Substitutions in a minibinder against a Bacteroides DUF4325 protein

The target was a DUF4325 domain-containing protein from Bacteroides.

Target sequence: MTISILSDFNESPGPRYCKQGKASGEEFYHKILNSKFADAIKSKQKLQLNLDGTDGYMSSFWDEAIGNLVFDFSSQKVNEYLEIISKEEPVWKELIFKSIIPEWEERRIKNDTPKKTSQNDHKAWFRLVNGQLEQKIWISSSVV

Starting binder sequence: QSDNSRYRFANRRFRRRAEELGVDLDSERVVRHLDRAFARAGADYVRLSRADLAPFLPAELAEFFSPDDEIVVYPAR

A model of the two together, with the target as the first chain:
């Protein structure tokens, strides 16, 4: 299964959060990445993200998108099922696997819930709970 | 940035803006600051905030994205 960021999402990926602007990492996660990754787990197939062809990324976009993925599925599942194709900018694969995933695994273990800036606009999304994919509106902490 | 760059800023919009401003991202000054950033990080890439860019880039470029964003730089080999 392959997602092309250019073809399937946006040619100019935007900021971290929906409230900051269009084509955010938060938006990408909730509209495309979450359900496709759940499908990959169900079908026991890897999910490939192709990053080439866009105007570029800030690290905050990938930090939010992949960070949410780690929070909902664990780093074990993300390392097992996620593949990154970034021939134009090889660094994105390194950043995702060497920095974002381990950093967000620590947040997941501490139950440090990701911020949602359009939570009322997000449809129910998947999370892996006790080995089972559950789909609902997950309540986040209001403290952050 | 040229094909012979030592470092690459991993954002095409940022590189285009540098060109528009006449900023040489391959200059000795820029490379020296990046050499130090890589030495401190001990990694194959660095994430640089506005504060990290300000000592060696003009404000128009260092503040290209919002204050909470970081640009990624990596060796261009």
């Amino acid at each position: 299964m392959t997602i092309s960021i250019l073809s399937d999402f946006n040619e100019s990926p935007g900021p971290r959060y929906c409230k900051q602007g269009k084509a955010s990492g938060e938006e990408f996660y909730h509209k495309i990445l979450n359900s496709k990754f759940a499908d990959a787990i169900k079908s026991k197939q890897k999910l490939q993200l192709n990053l080439d062809g866009t105007d570029g990324y800030m690290s905050s976009f990938w930090d939010e998108a992949i960070g949410n993925l780690v929070f909902d599925f664990s780093s074990q599942k993300v390392n097992e099922y996620l593949e990154i194709i970034s021939k134009e900018e090889p660094v994105w694969k390194e950043l995702i696997f060497k920095s974002i995933i381990p950093e967000w695994e620590e947040r997941r273990i501490k139950n440090d819930t990701p911020k949602k800036t359009s939570q009322n606009d997000h449809k129910a999304w998947f999370r892996l709970v006790n080995g089972q994919l559950e789909q609902k509106i997950w309540i986040s902490s209001s403290v952050v | 940035q040229s094909d012979n760059s030592r470092y690459r800023f991993a954002n095409r919009r940022f590189r285009r803006r540098a060109e528009e401003l006449g900023v040489d991202l391959d200059s000795e000054r820029v490379v020296r600051h990046l050499d130090r950033a890589f030495a401190r990080a001990g990694a194959d890439y660095v994430r640089l905030s506005r504060a990290d860019l300000a000592p060696f880039l003009p404000a128009e470029l260092a503040e290209f994205f919002s204050p909470d964003d970081e640009i990624v730089v990596y060796p261009a080999r």

All structures and binding outcomes described here were predicted by computation, and none was measured.

The first trial made two substitutions in the starting binder, D69T and V72N, and the result was predicted to bind far worse. Binder loop residue D69 had rested against target M58 and hydrogen bonded to target S60, while V72, on the binder's third strand, had nestled against target S59, V91 and W92. The variant could not be placed reliably on the target. A polar amide may suit that largely hydrophobic patch poorly, but either substitution could have been responsible. The starting design remained the incumbent, the best design so far.

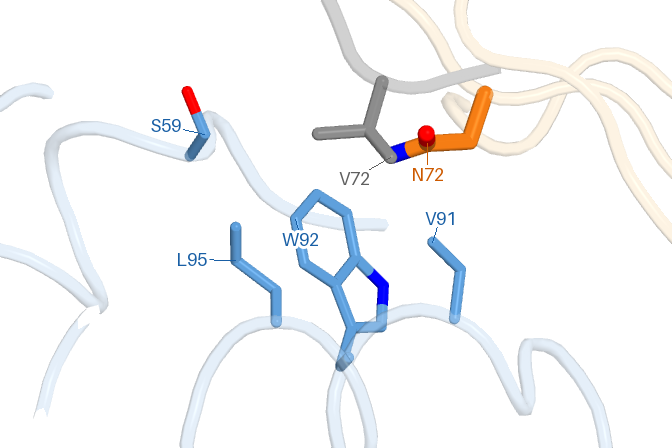
V72N is shown with target S59, V91, W92 and L95, with the old side chain in gray, the new one in orange and target residues in blue. Throughout, dashed lines are the polar contacts of just the one model drawn; some don't hold up in repeat predictions, and the text doesn't count them.

The second trial, R47K with Y74R, gave a predicted loss and was set aside. On the binder's second strand, lysine kept the contact of R47 with target L95 but not its salt bridge to E103. On the third strand, Y74 had hydrogen bonded to target E89 and lain against E89, P90 and V91. Arginine there lost P90 and formed a salt bridge with E89, while binder R8 and R15 lost theirs, so the new charge may merely have displaced existing partners.

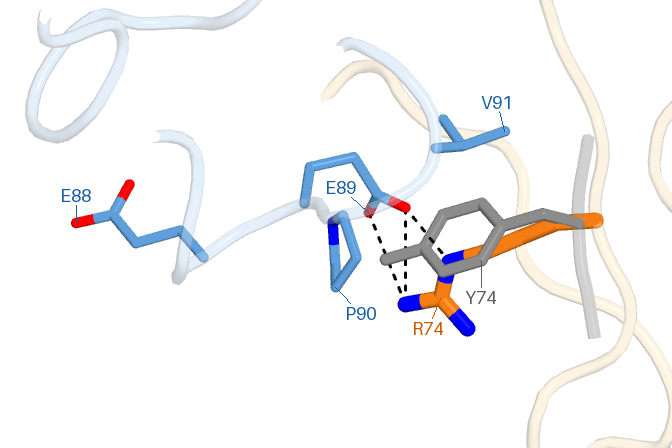
Y74R is shown with target E88, E89, P90 and V91.

In the third trial, D44E and D69R together brought a large predicted loss. Binder loop residue D44 had been near the like charge of target E94, and glutamate retained that negative charge. D69R put a long, positive side chain where a short acid had met target M58 and S60. That seems the more disruptive change, but no dependable bound structure emerged to show the new contacts.

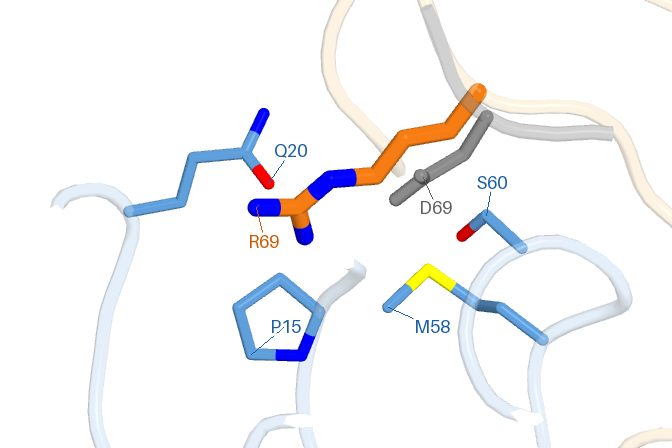
D69R is shown with target P15, Q20, M58 and S60.

The fourth trial tested R12L alone, and this variant was predicted to bind better. In the binder's first helix, both arginine and leucine lay against target D55 and made a main-chain hydrogen bond with it. The difference appeared next door, where binder R13 gained a salt bridge to D55. Removing one of two adjacent positive charges may have let the other pair more effectively with the acid. The R12L design became the incumbent.

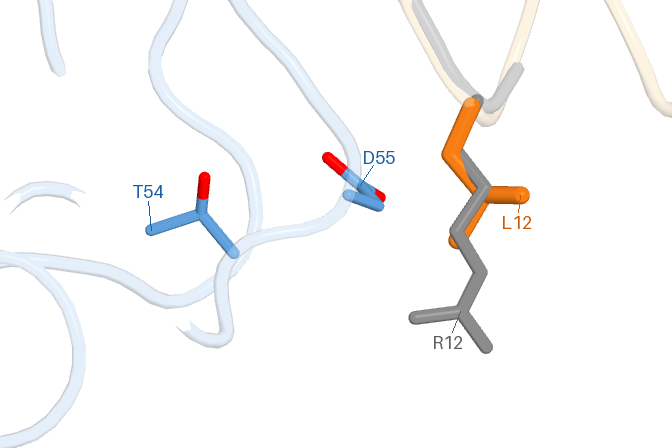
R12L is shown with target T54 and D55.

E70F, the fifth trial, was predicted to bind worse and was not kept. This binder loop position held target S59 through a hydrogen bond between backbones, which phenylalanine preserved while adding further backbone bonding to S59. Nearby, binder D69 engaged target S60 more fully, but binder D68 lost its hydrogen bond to target Q20. These mixed changes do not clearly explain the outcome.

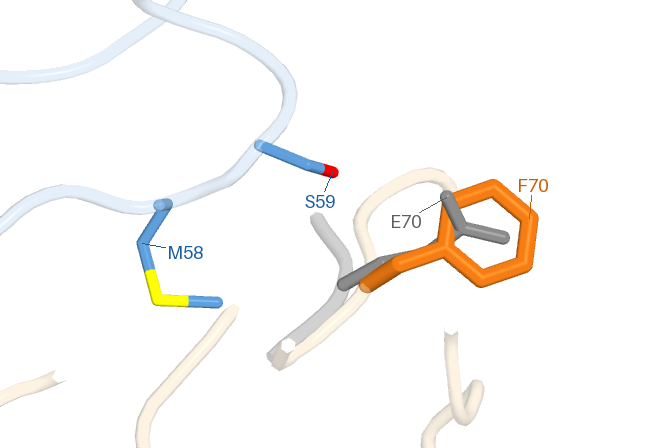
E70F is shown with target M58 and S59.

The sixth trial, D26G, left predicted binding about the same. Neither aspartate nor glycine at this binder loop position made a lasting contact with the target, which is consistent with the lack of effect. The incumbent still carried only R12L.

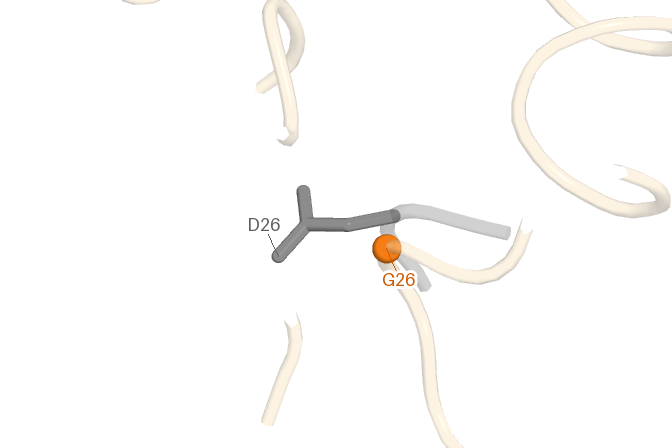
D26G is shown, with no target residue near enough to be drawn.

The seventh trial combined Y45M and Y74V, at a large predicted loss. In a binder loop, Y45 had lain across target V91, E94 and L95 and hydrogen bonded to S99. Methionine kept the packing but had no hydroxyl for that bond. Valine at 74 reached only target V91, giving up E89 and P90, and binder R15 also lost its salt bridge to E89. Each tyrosine had offered a broad ring with a polar tip, and their separate contributions could not be told apart here.

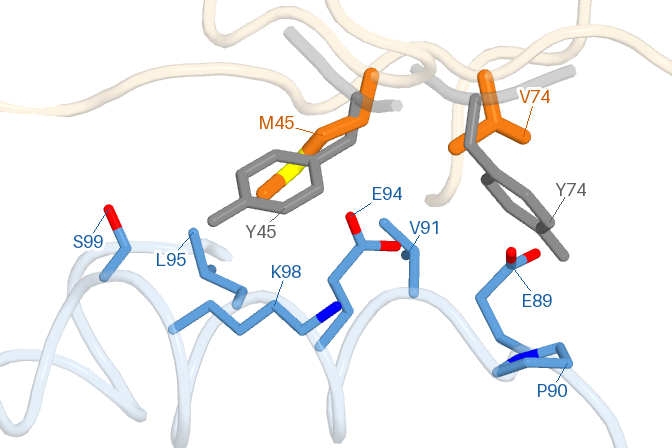
Y45M and Y74V are shown with target E89, P90, V91, E94, L95, K98 and S99.

The eighth trial paired A10I with the reversion L12R and was predicted to bind far worse. Binder loop residue A10 had touched target W92, and isoleucine touched E89 as well. The restored arginine bonded to the backbone of target T54 and formed a salt bridge with D55, but binder R13 lost its main-chain bond to D55, and binder N11 came away from target G56. Bulk at position 10 may have shifted this segment, though the reversion probably shared the cost.

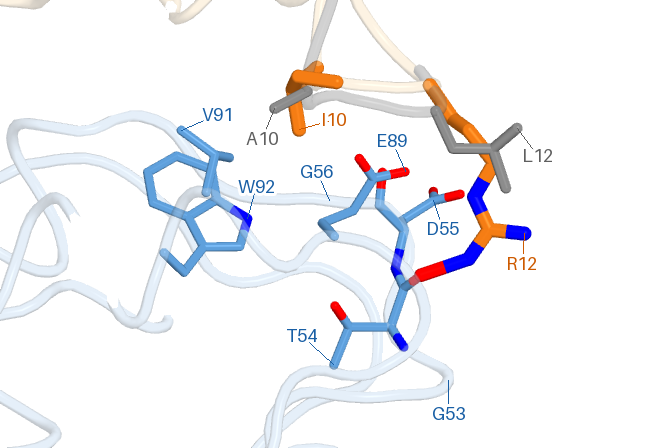
A10I and L12R are shown with target T54, D55, G56, E89, V91 and W92.

D69T and Y74F made up the ninth trial, and the predicted loss was large. Phenylalanine lacked the hydroxyl through which binder Y74 had bonded to target E89, and threonine lacked the carboxylate that binder D69 had presented to target S60. The variant's position on the target was too uncertain to interpret. This had also happened in the first trial, casting suspicion on the shared D69T without isolating it.

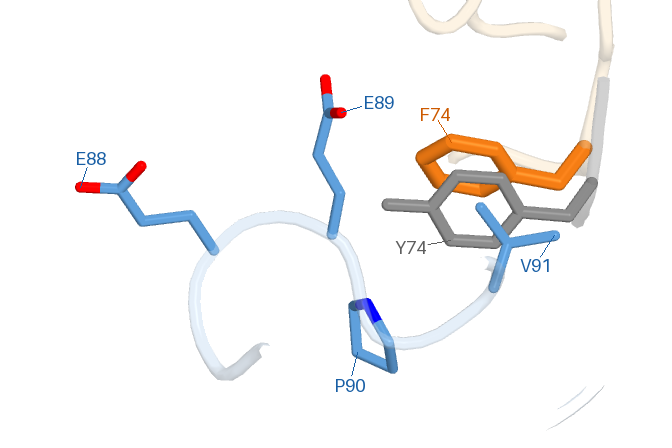
Y74F is shown with target E88, E89, P90 and V91.

With D69H and Y74W in the tenth trial, the binder was again predicted to bind far worse. Histidine stayed against target M58 but lost the hydrogen bond to S60. Tryptophan, despite its size, touched only target V91, and binder R8 lost both its packing and its salt bridge with target E89. The new rings apparently could not stand in for the well-placed polar groups they replaced.

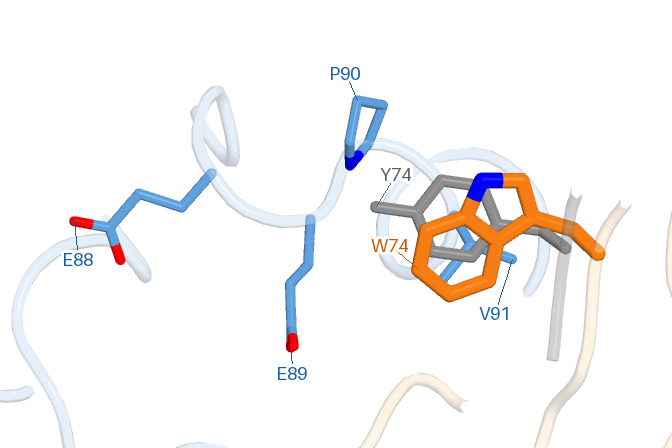
Y74W is shown with target E88, E89, P90 and V91.

The eleventh trial introduced Y74M by itself and produced a large predicted loss. Methionine retained target V91 but lost the hydrogen bond to E89 and the packing against E89 and P90. Elsewhere, the main-chain bond between binder L12 and target D55 disappeared. Here the cost belonged to one substitution, suggesting that a flexible, nonpolar chain was a poor replacement for tyrosine in this background.

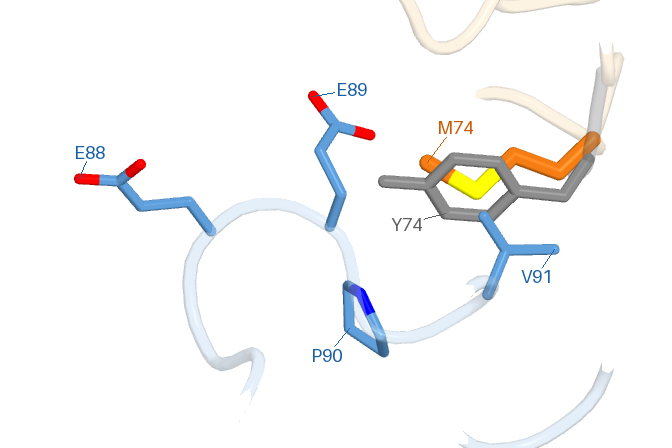
Y74M is shown with target E88, E89, P90 and V91.

In the twelfth trial, N11R was predicted to bind far worse. The asparagine, in the loop before the binder's first helix, had touched target G56 and hydrogen bonded to the backbone of Y57. Arginine gave up that bond, formed a salt bridge with target D55, and bonded to the backbones of P13 and G56, the very partners that binder R13 now lost. The longer side chain seems to have competed with its neighbor for a site already occupied.

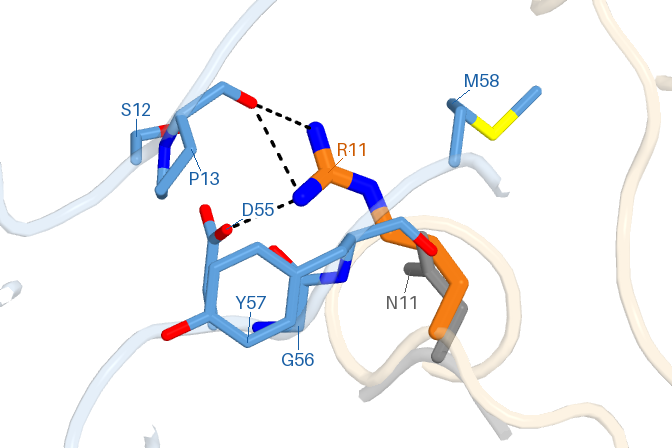
N11R is shown with target S12, P13, D55, G56, Y57 and M58.

The thirteenth trial, F9I with Y74L, made no appreciable difference to predicted binding, and the incumbent stood. On the binder's first strand, F9 had only grazed target E89, and isoleucine made no persistent contact. Leucine at 74 kept just target V91, much as methionine had, and binder R13 lost its main-chain bond to target D55. The contacts do not explain why this pair was tolerated. Leucine may have suited the strand, or F9I may have compensated.

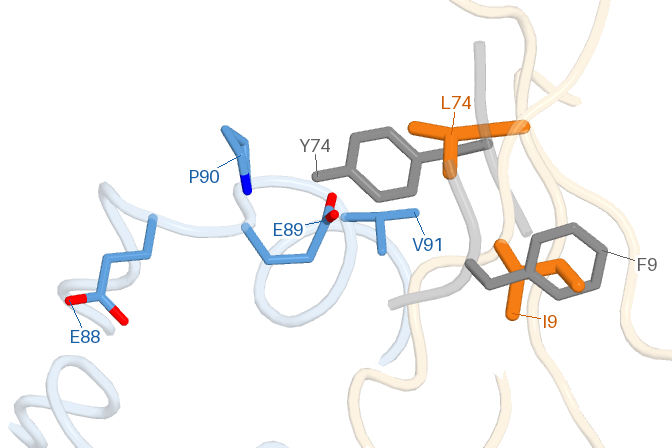
F9I and Y74L are shown with target E88, E89, P90 and V91.

The fourteenth trial joined D26G to F65V and yielded a predicted gain. Binder position 26 still made no lasting contact, and valine at loop position 65 touched target M58 as phenylalanine had. Binder D69, however, now lay against target S60 and hydrogen bonded to its backbone. Since D26G alone had been neutral, F65V was the likelier cause, perhaps because a smaller side chain let the loop settle. Both substitutions joined R12L in the new incumbent.

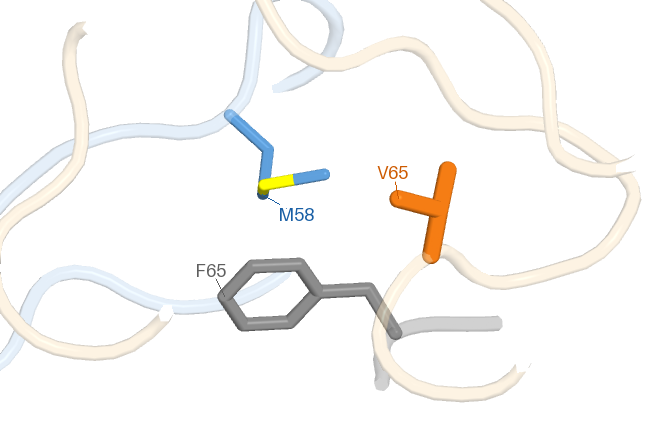
F65V is shown with target M58.

A10V, in the fifteenth trial, caused a large predicted loss. In the incumbent, binder A10 fitted against target E89 and W92. Valine additionally reached target V91, while binder Y74 lost contact with P90. Together with the earlier isoleucine variant, this suggests a tight space that accommodated a methyl group, but where a branched side chain disturbed its surroundings.

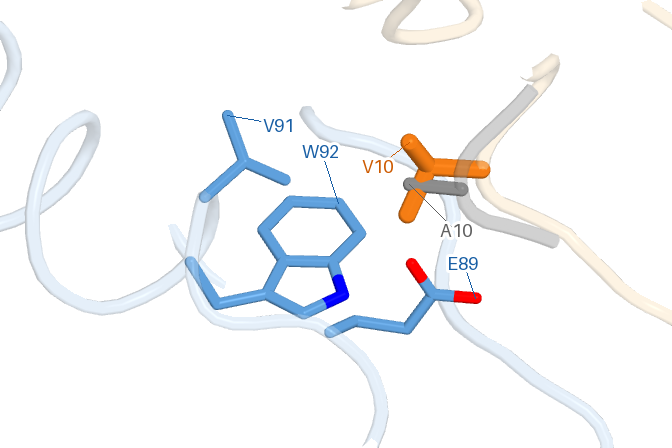
A10V is shown with target E89, V91 and W92.

The sixteenth trial, E70T with V72A, was predicted to bind about as well as the incumbent and was not adopted. Threonine preserved the backbone bonds to target S59 and added one from its side chain. Alanine kept target W92 but no longer reached S59 or V91, and binder F64 replaced I71 against target M58. The added hydrogen bond may have offset the lost packing, or both changes may have mattered little.

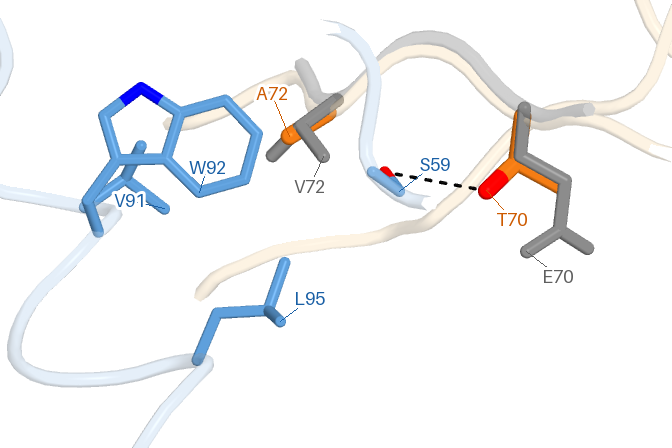
E70T and V72A are shown with target S59, V91, W92 and L95.

R6K and E70F, the seventeenth trial, left predicted binding essentially unchanged, and neither was kept. Binder loop position 6 had no stable target contact with either side chain. Phenylalanine at 70 maintained the backbone bonds to target S59, and binder F64 again took over from I71 at target M58. Unlike in the fifth trial, binder D68 kept its bond to target Q20, so the effect of E70F may have depended on the surrounding sequence.

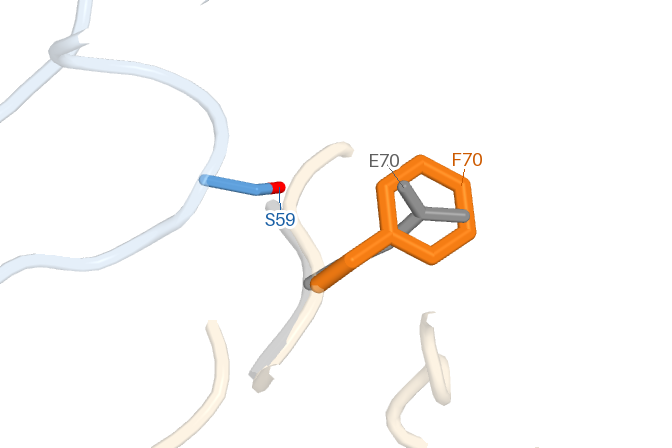
E70F is shown with target S59.

The best design overall was that of the fourteenth trial, carrying R12L, D26G and F65V. It was predicted to bind far better than the starting design, and its interface was modelled with confidence.

Final binder sequence: QSDNSRYRFANLRFRRRAEELGVDLGSERVVRHLDRAFARAGADYVRLSRADLAPFLPAELAEFVSPDDEIVVYPAR

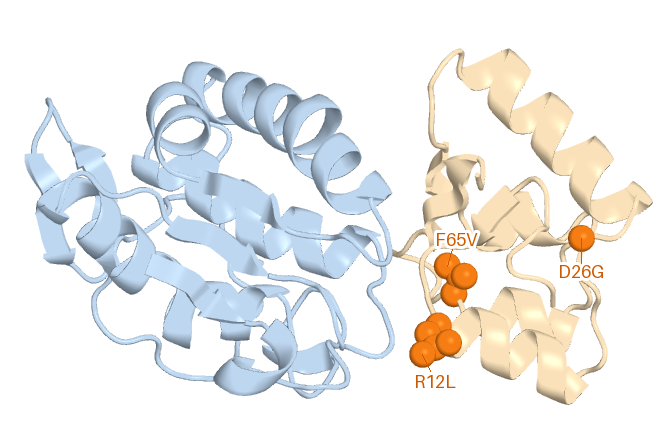
The whole final complex is shown with the target in pale blue, the binder in pale orange, and the substitutions R12L, D26G and F65V marked by orange spheres.

Taken together, the predictions favored a binder that met target D55, G56 and Y57 with backbone hydrogen bonds and a well-placed positive charge. This meant a short amide at binder position 11, leucine in preference to arginine at 12, and arginine at 13. Around target E89, P90, V91 and W92, they favored a small alanine at binder position 10 and tyrosine at 74, with binder R8 and R15 pairing with E89. Leucine at 74 was tolerated in the company of F9I. Binder Y45 and R47 extended the interface toward target L95, S99 and E103, although neither was tested alone.

At target M58, S59 and S60, the predictions favored a modest hydrophobic side chain at binder position 65, aspartate at 69 and a small nonpolar residue at 72, all on the evidence of paired substitutions. Position 70 worked mainly through its backbone and was more permissive. The changes to avoid were branched side chains at 10, arginine at 11 or 12, and most replacements of Y74, along with replacements of D69, each of which came with a large predicted loss. On this target, a new contact was often of no predicted benefit when it displaced one that a neighbor already made.